The starting design is a 66-residue minibinder that lays its second helix and two strands against a largely helical face of its target, a phage terminase large subunit N-terminal domain-containing protein from Sphingobacteriaceae.

Target sequence: MQTSVLFTHNYRATAHVVVNQGGTSSGKTYSIEQVLFCLACEEENQVITIVGQDIPNLKAGALRDAVGIYHSSDILKRAIKGFNKTDRIFEFHNGSLIEFKSYDNAQDAKSGKRDYLFVNEANGIQWDIYAELALRTKKRIYIDYNPNTEFWVHDKVIGQPGVQLRSTEQD

Starting binder: MEKLTLEEAKKELKDDELFKAIVKESENSPVYFGKDKKGNFYAWVLLKFGEPEDEGFPVRIKIKLK

Backbone model:
């Protein structure tokens, strides 16, 4: 199954930056989020930031998928204190959290730190925003996008040391 | 890591809601328990993702209890 290959690839990744390119129906976003829920369960006091272009796009995609993952497992429901809808945060009993954010500019992106970063639909996020977020990410960065345009990921990220690329077949 | 039986884990964790959910899951798949040298309790539990029709890849994850 395509989801189990994508999940395993990302779950076992040791690279600092893991890039996932593939079409909308590839399951890449859902698989990456499954990995993030696993990491939040396994590691105490982790901050996991999922960043998107804007809040409406996040709500229609990545956040909807994450809510589906949360409801798919009774164990996740018990490992998670709750979902704060106002701040868009899953709070875990072990002190970890998964938050959904967007940033209007690079100055806003200078605030805060996280252990893991997921850059969802990265072609919609400005380079200078990504750069500030990445600078303040301790453990690993996951990036996904549809390969329909070229943007900063192709000339500034892919091919650098510590970067791993996975391409998923389109439907 | 000290391996624990289900009954040994129950003595310490019977009222913990996460432990109860894990015990319920043990009816469907093997679950393992352990205690580290610091006295922290852990479970290794199979975590399924996705819709029933989509049955995602199951992963066994280590979860800290109390």
């Amino acid at each position: 199954m395509q989801t189990s290959v994508l999940f395993t690839h990302n779950y076992r990744a040791t690279a600092h930056v893991v890039v996932n390119q593939g079409g909308t129906s590839s399951g890449k976003t859902y698989s990456i989020e499954q990995v993030l829920f696993c990491l939040a369960c396994e590691e105490e006091n982790q901050v996991i930031t999922i960043v998107g272009q804007d809040i409406p796009n996040l709500k229609a995609g990545a956040l909807r998928d994450a809510v589906g993952i949360y409801h798919s497992s009774d164990i996740l429901k018990r490992a998670i204190k709750g979902f704060n809808k106002t701040d868009r945060i899953f709070e875990f009993h072990n002190g970890s959290l998964i938050e959904f954010k967007s940033y209007d500019n690079a100055q806003d992106a200078k605030s805060g730190k996280r252990d893991y970063l997921f850059v969802n639909e990265a072609n919609g996020i400005q380079w200078d925003i990504y750069a500030e977020l990445a600078l303040r990410t301790k453990k690993r960065i996951y990036i996904d996008y549809n390969p329909n345009t070229e943007f900063w990921v192709h000339d500034k990220v892919i091919g650098q040391p510590g970067v791993q690329l996975r391409s998923t077949e389109q439907d | 890591m000290e391996k624990l039986t289900l009954e040994e884990a129950k003595k310490e964790l019977k009222d913990d809601e996460l432990f109860k959910a894990i015990v319920k899951e043990s009816e469907n798949s093997p679950v393992y328990f352990g205690k580290d040298k610091k006295g922290n309790f852990y479970a290794w539990v199979l975590l399924k993702f996705g819709e029933p029709e989509d049955e995602g890849f199951p992963v066994r994850i280590k979860i800290k209890l109390k």

The binder's helix meets target Ile75 and Arg78, its second strand covers Ile75, Leu76 and Cys38, and its third runs from Ser4 to Glu44. All structures and outcomes here are computed, and none is confirmed by experiment. Each variant mutates the reference, meaning the best binder so far.

On the third strand, binder Arg60 grazes target Tyr11, and Ile61 rests on target Cys38, Cys41 and Glu42. Do arginine 60 to valine and isoleucine 61 to asparagine together send binding up, down, or nowhere?

Prediction: Far down. The variant finds no reliable placement. A polar asparagine probably suits the cysteine patch poorly, though either mutation could be responsible.

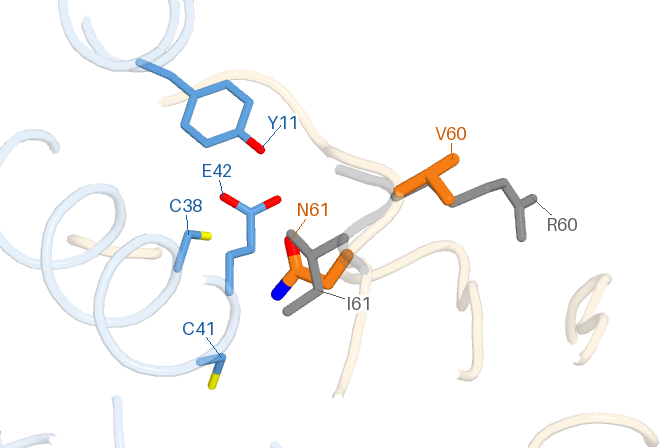
Isoleucine 61 to asparagine and arginine 60 to valine, overlaid on the earlier pose near target Tyr11, Cys38, Cys41 and Glu42, with old side chains gray, new ones orange and target residues blue. In every panel, a dashed line is a polar contact in that particular model; the text counts only contacts that most of the models share.

Binder Asp54, in a loop, has no steady partner. Does aspartate 54 to glutamate make a weaker binder?

Prediction: Stronger, in fact. Glu54 just reaches target Thr3, which binder Phe57 now also contacts. The extra methylene may help the loop span the gap. This variant becomes the reference.

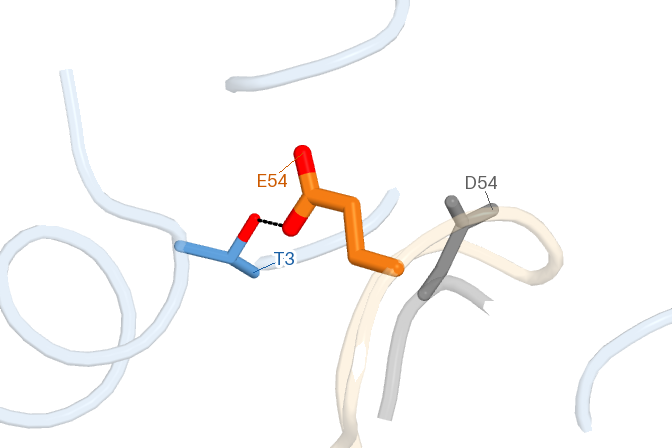
Aspartate 54 to glutamate, with target Thr3.

Binder Leu18, on the second helix, leans on target Arg78. Does leucine 18 to tyrosine leave binding intact?

Prediction: Yes, essentially untouched. Tyr18 keeps Arg78 and adds target His93. The binder shifts, gaining hydrogen bonds to target Glu44 and Thr3, while its Phe57 and Ile61 lose contacts. The changes seem to cancel, and the reference stays.

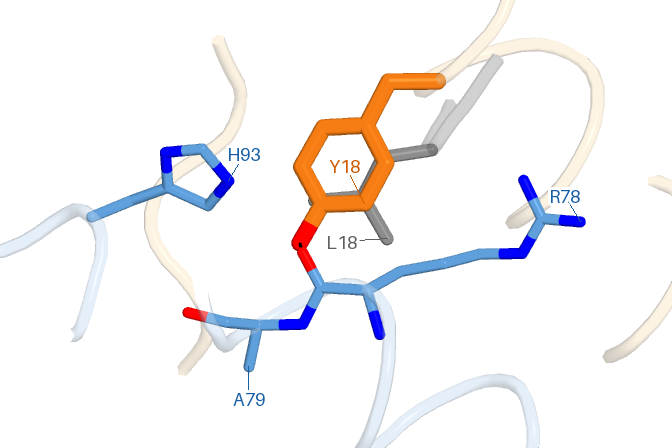
Leucine 18 to tyrosine near target Arg78, Ala79 and His93, with the old binder overlaid on the new pose.

One helical turn along, binder Ala21 also touches target Arg78. Does alanine 21 to glutamate help or hurt?

Prediction: It hurts. Glu21 still meets Arg78 but brings its negative charge close to target Asp74, and repulsion is a likely cost. We keep Ala21.

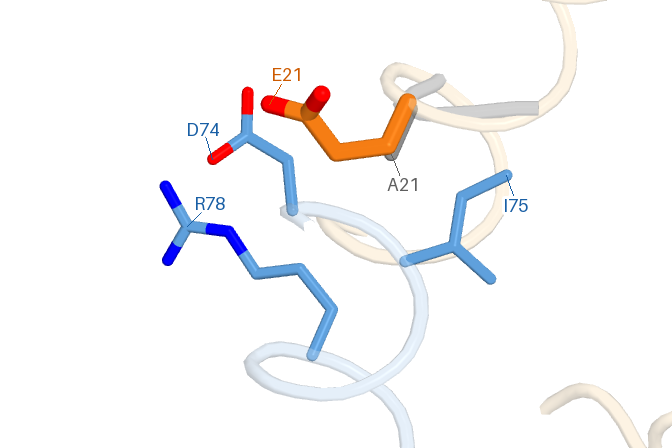
Alanine 21 to glutamate, with target Asp74, Ile75 and Arg78.

Binder Leu47, on the second strand, sits against target Ile75 and Leu76. What does leucine 47 to phenylalanine, paired with alanine 21 to glutamate beside target Arg78, do to affinity?

Prediction: It reduces it sharply, leaving no dependable pose. The glutamate alone costs less, so the ring probably adds trouble of its own.

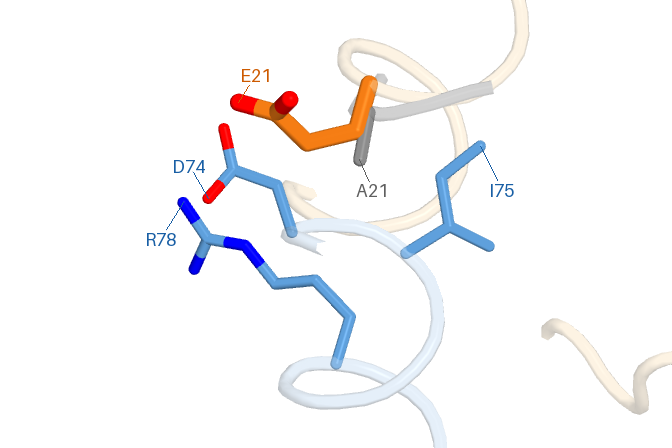
Alanine 21 to glutamate in the double variant, with target Asp74, Ile75 and Arg78.

Return to binder Ala21 and its contact with target Arg78. Is binding up, down, or flat with alanine 21 to tryptophan?

Prediction: Far down. Trp21 touches target Asp74, Ile75 and Arg78, but binder Ile22 loses Ile75. Both larger residues tried here do worse, suggesting that the helix needs a small one to sit close.

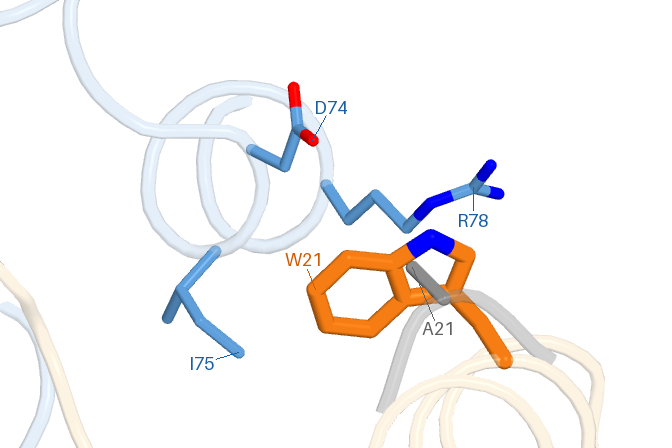
Alanine 21 to tryptophan, with target Asp74, Ile75 and Arg78.

Binder Val45, on the second strand, touches target Ile75, while loop residue Glu51 brushes target Thr3, Gly27 and Tyr30. Do valine 45 to threonine and glutamate 51 to aspartate weaken the binder?

Prediction: No, they strengthen it. Neither new residue holds a steady contact, but the binder moves, bringing its Glu17, Leu18 and Ala21 against target Arg78, Ile75 and Asp74 respectively, while its third strand loses some contacts. Better seating of the helix may explain the gain, which we cannot assign to either mutation. Both enter the reference.

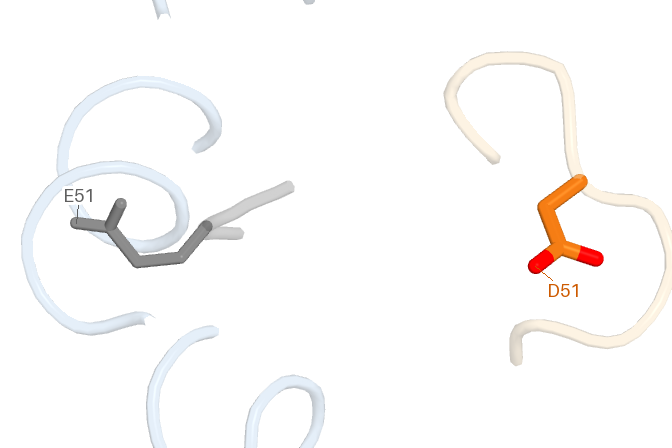
Glutamate 51 to aspartate, with the old binder overlaid on the new pose and no target residue near enough to draw.

Binder Leu47 now lies against target Cys38 and Ile75. Does binding survive leucine 47 to tyrosine?

Prediction: No, it is badly impaired, and the complex has no trustworthy arrangement. A bulky ring with a polar hydroxyl probably fits this greasy site poorly.

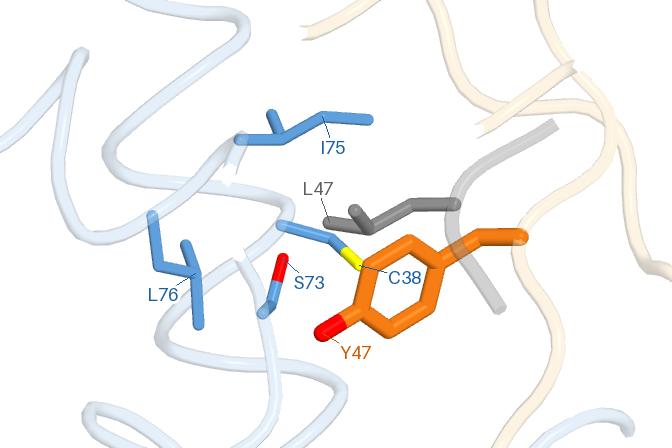
Leucine 47 to tyrosine, with target Cys38, Ser73, Ile75 and Leu76.

Binder Glu17, on the helix, touches target Arg78, and Leu47 still meets target Cys38 and Ile75. Do glutamate 17 to lysine and leucine 47 to phenylalanine help or hurt?

Prediction: They hurt greatly. Lys17 places a positive charge beside Arg78, while Phe47 adds target Ser73 and Leu76. Repulsion and crowding are both plausible, and this pair cannot separate them.

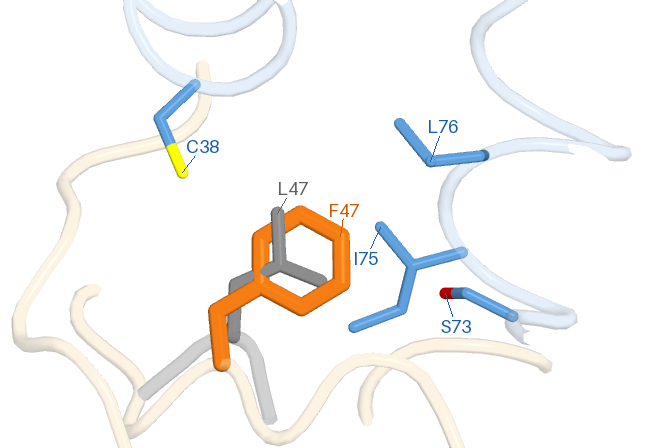
Leucine 47 to phenylalanine in the variant carrying Lys17, with target Cys38, Ser73, Ile75 and Leu76.

So what does leucine 47 to phenylalanine alone, at that same contact with target Cys38 and Ile75, do to affinity?

Prediction: It reduces it steeply. Phe47 keeps both partners and adds target Leu76, but binder Gly50 loses its backbone hydrogen bond to target Ser72. The ring may push the strand out of place, and it does harm without any help from Lys17.

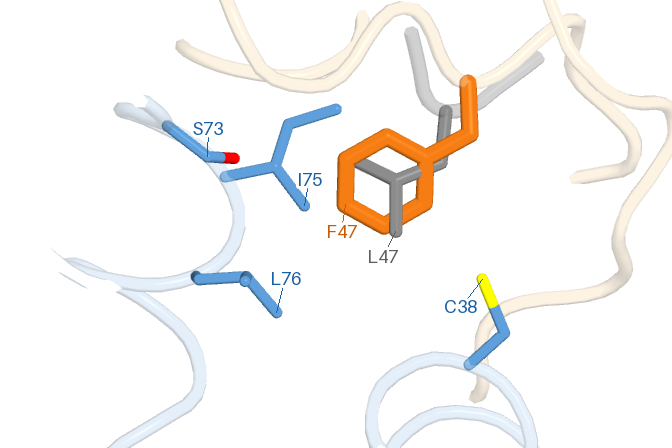
Leucine 47 to phenylalanine alone, with target Cys38, Ser73, Ile75 and Leu76.

Further along that strand, binder Phe49 contacts target Phe7, Gln34, Cys38, Ile69 and Leu76, and hydrogen bonds through its backbone to target Ser72. Up, down, or flat for phenylalanine 49 to leucine?

Prediction: Up. Leu49 keeps only Phe7 and Gln34, but the binder resettles. Its Gly50 trades the Ser72 bond for one to target Gln34, Pro52 meets target Tyr30, and Thr45 reaches target Ile75. The smaller side chain probably lets the strand and loop fit better. This is our new reference.

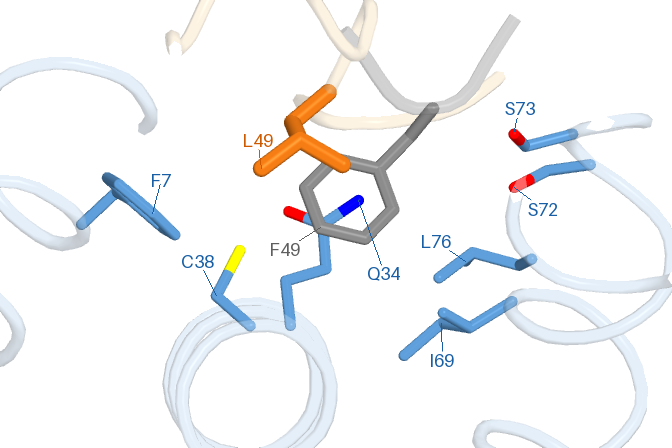
Phenylalanine 49 to leucine, with target Phe7, Gln34, Cys38, Ile69, Ser72, Ser73 and Leu76.

Binder Pro52 now rests on target Tyr30, and Ile61 on target Cys38, Cys41 and Glu42. Do proline 52 to phenylalanine and isoleucine 61 to leucine give a weaker binder?

Prediction: Yes, much weaker. Phe52 leaves Tyr30 and only skims target Thr3, while Leu61 exchanges Cys41 for target Tyr11. Hydrogen bonds from binder Gly50 and Glu54 disappear. The loop may depend on proline's rigidity, but the two mutations are not tested apart.

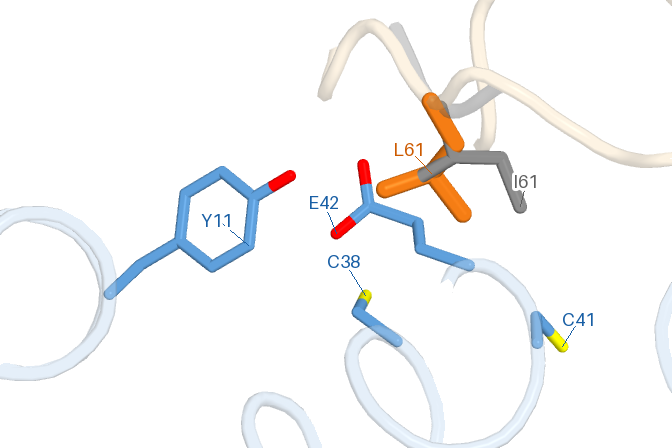
Isoleucine 61 to leucine, with target Tyr11, Cys38, Cys41 and Glu42.

Binder Leu18 now nestles among target Ile75, Arg78 and Ala79. Does leucine 18 to tryptophan preserve binding?

Prediction: No, it impairs it severely, and no convincing pose emerges. Tyrosine is tolerated in the earlier setting, so perhaps the larger indole, or the helix's changed seating, leaves too little room.

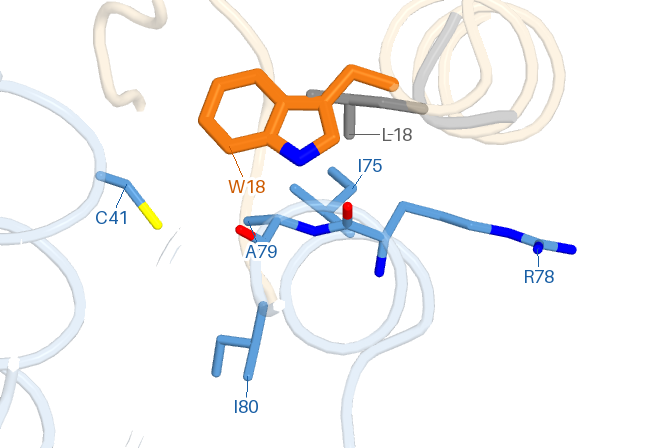
Leucine 18 to tryptophan, with target Cys41, Ile75, Arg78, Ala79 and Ile80.

Binder Lys64, on the third strand, forms a salt bridge with target Glu44. Does lysine 64 to arginine help or hurt?

Prediction: It hurts a great deal. Arg64 keeps the bridge, and the only loss is between binder Thr45 and target Ile75. The contacts do not explain so large a drop.

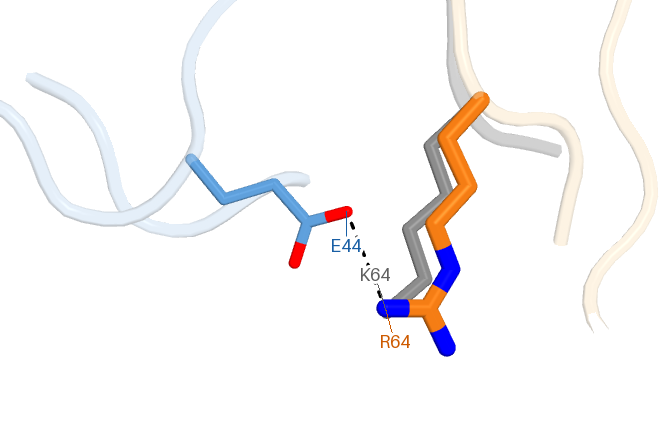
Lysine 64 to arginine, with target Glu44.

Consider binder Leu18 again, against target Ile75, Arg78 and Ala79. What does leucine 18 to isoleucine do to affinity?

Prediction: It lowers it greatly. Ile18 keeps Arg78 and Ala79 but misses Ile75, and a new salt bridge from binder Glu17 to Arg78 does not compensate. Branching nearer the backbone probably spoils the fit and suits a helix less well.

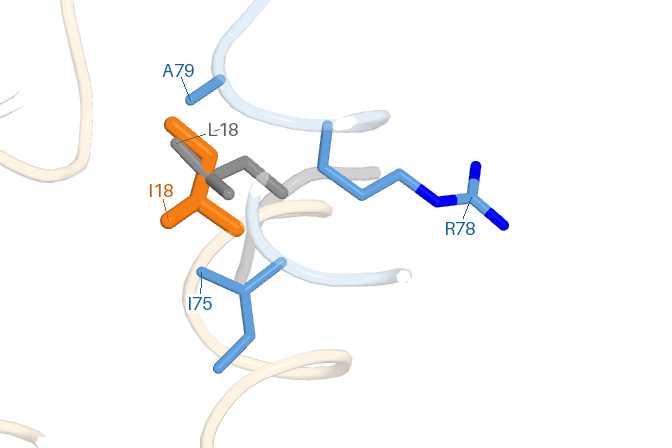
Leucine 18 to isoleucine, with target Ile75, Arg78 and Ala79.

Binder Leu47 currently touches target Ile75 and Leu76. Does leucine 47 to serine move binding up, down, or not at all?

Prediction: Far down, with no credible placement. Serine is likely too small and polar to cover these side chains, so shrinking this position serves no better than enlarging it.

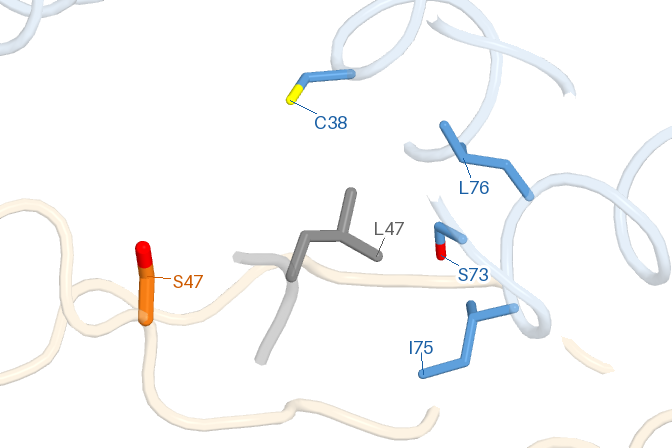
Leucine 47 to serine, overlaid on the earlier pose near target Cys38, Ser73, Ile75 and Leu76.

The best design carries valine 45 to threonine, phenylalanine 49 to leucine, glutamate 51 to aspartate and aspartate 54 to glutamate. It is predicted to bind far better than the start, with a confidently modelled interface.

Final binder: MEKLTLEEAKKELKDDELFKAIVKESENSPVYFGKDKKGNFYAWTLLKLGDPEEEGFPVRIKIKLK

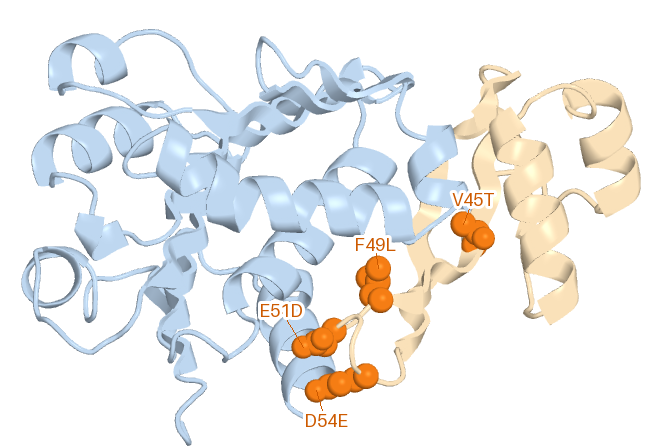
The final complex, with the target pale blue, the binder pale orange and side chains that differ from the start as orange spheres.

What, then, does this target want? The predictions favor a close, mostly aliphatic cover around target Ile75, supplied by binder Leu18, Ile22, Glu25, Thr45 and Leu47. They favor leucine at binder positions 18, 47 and 49, and a small residue at 21. In the loop, binder Gly50 and Glu54 hydrogen bond to target Gln34 and Thr3, and Pro52 meets target Tyr30. On the third strand, hydrophobic binder Phe57 and Val59 cover target Phe7, Ile61 and Ile63 cover target Cys41, and lysine is preferred to arginine opposite target Glu44.

The predictions argue against aromatic rings or serine at binder position 47, tryptophan or isoleucine at 18, and bulk at 21, including an acid facing target Asp74. On this surface, they reward a side chain that lets its neighbours settle more than one that simply touches more of the target.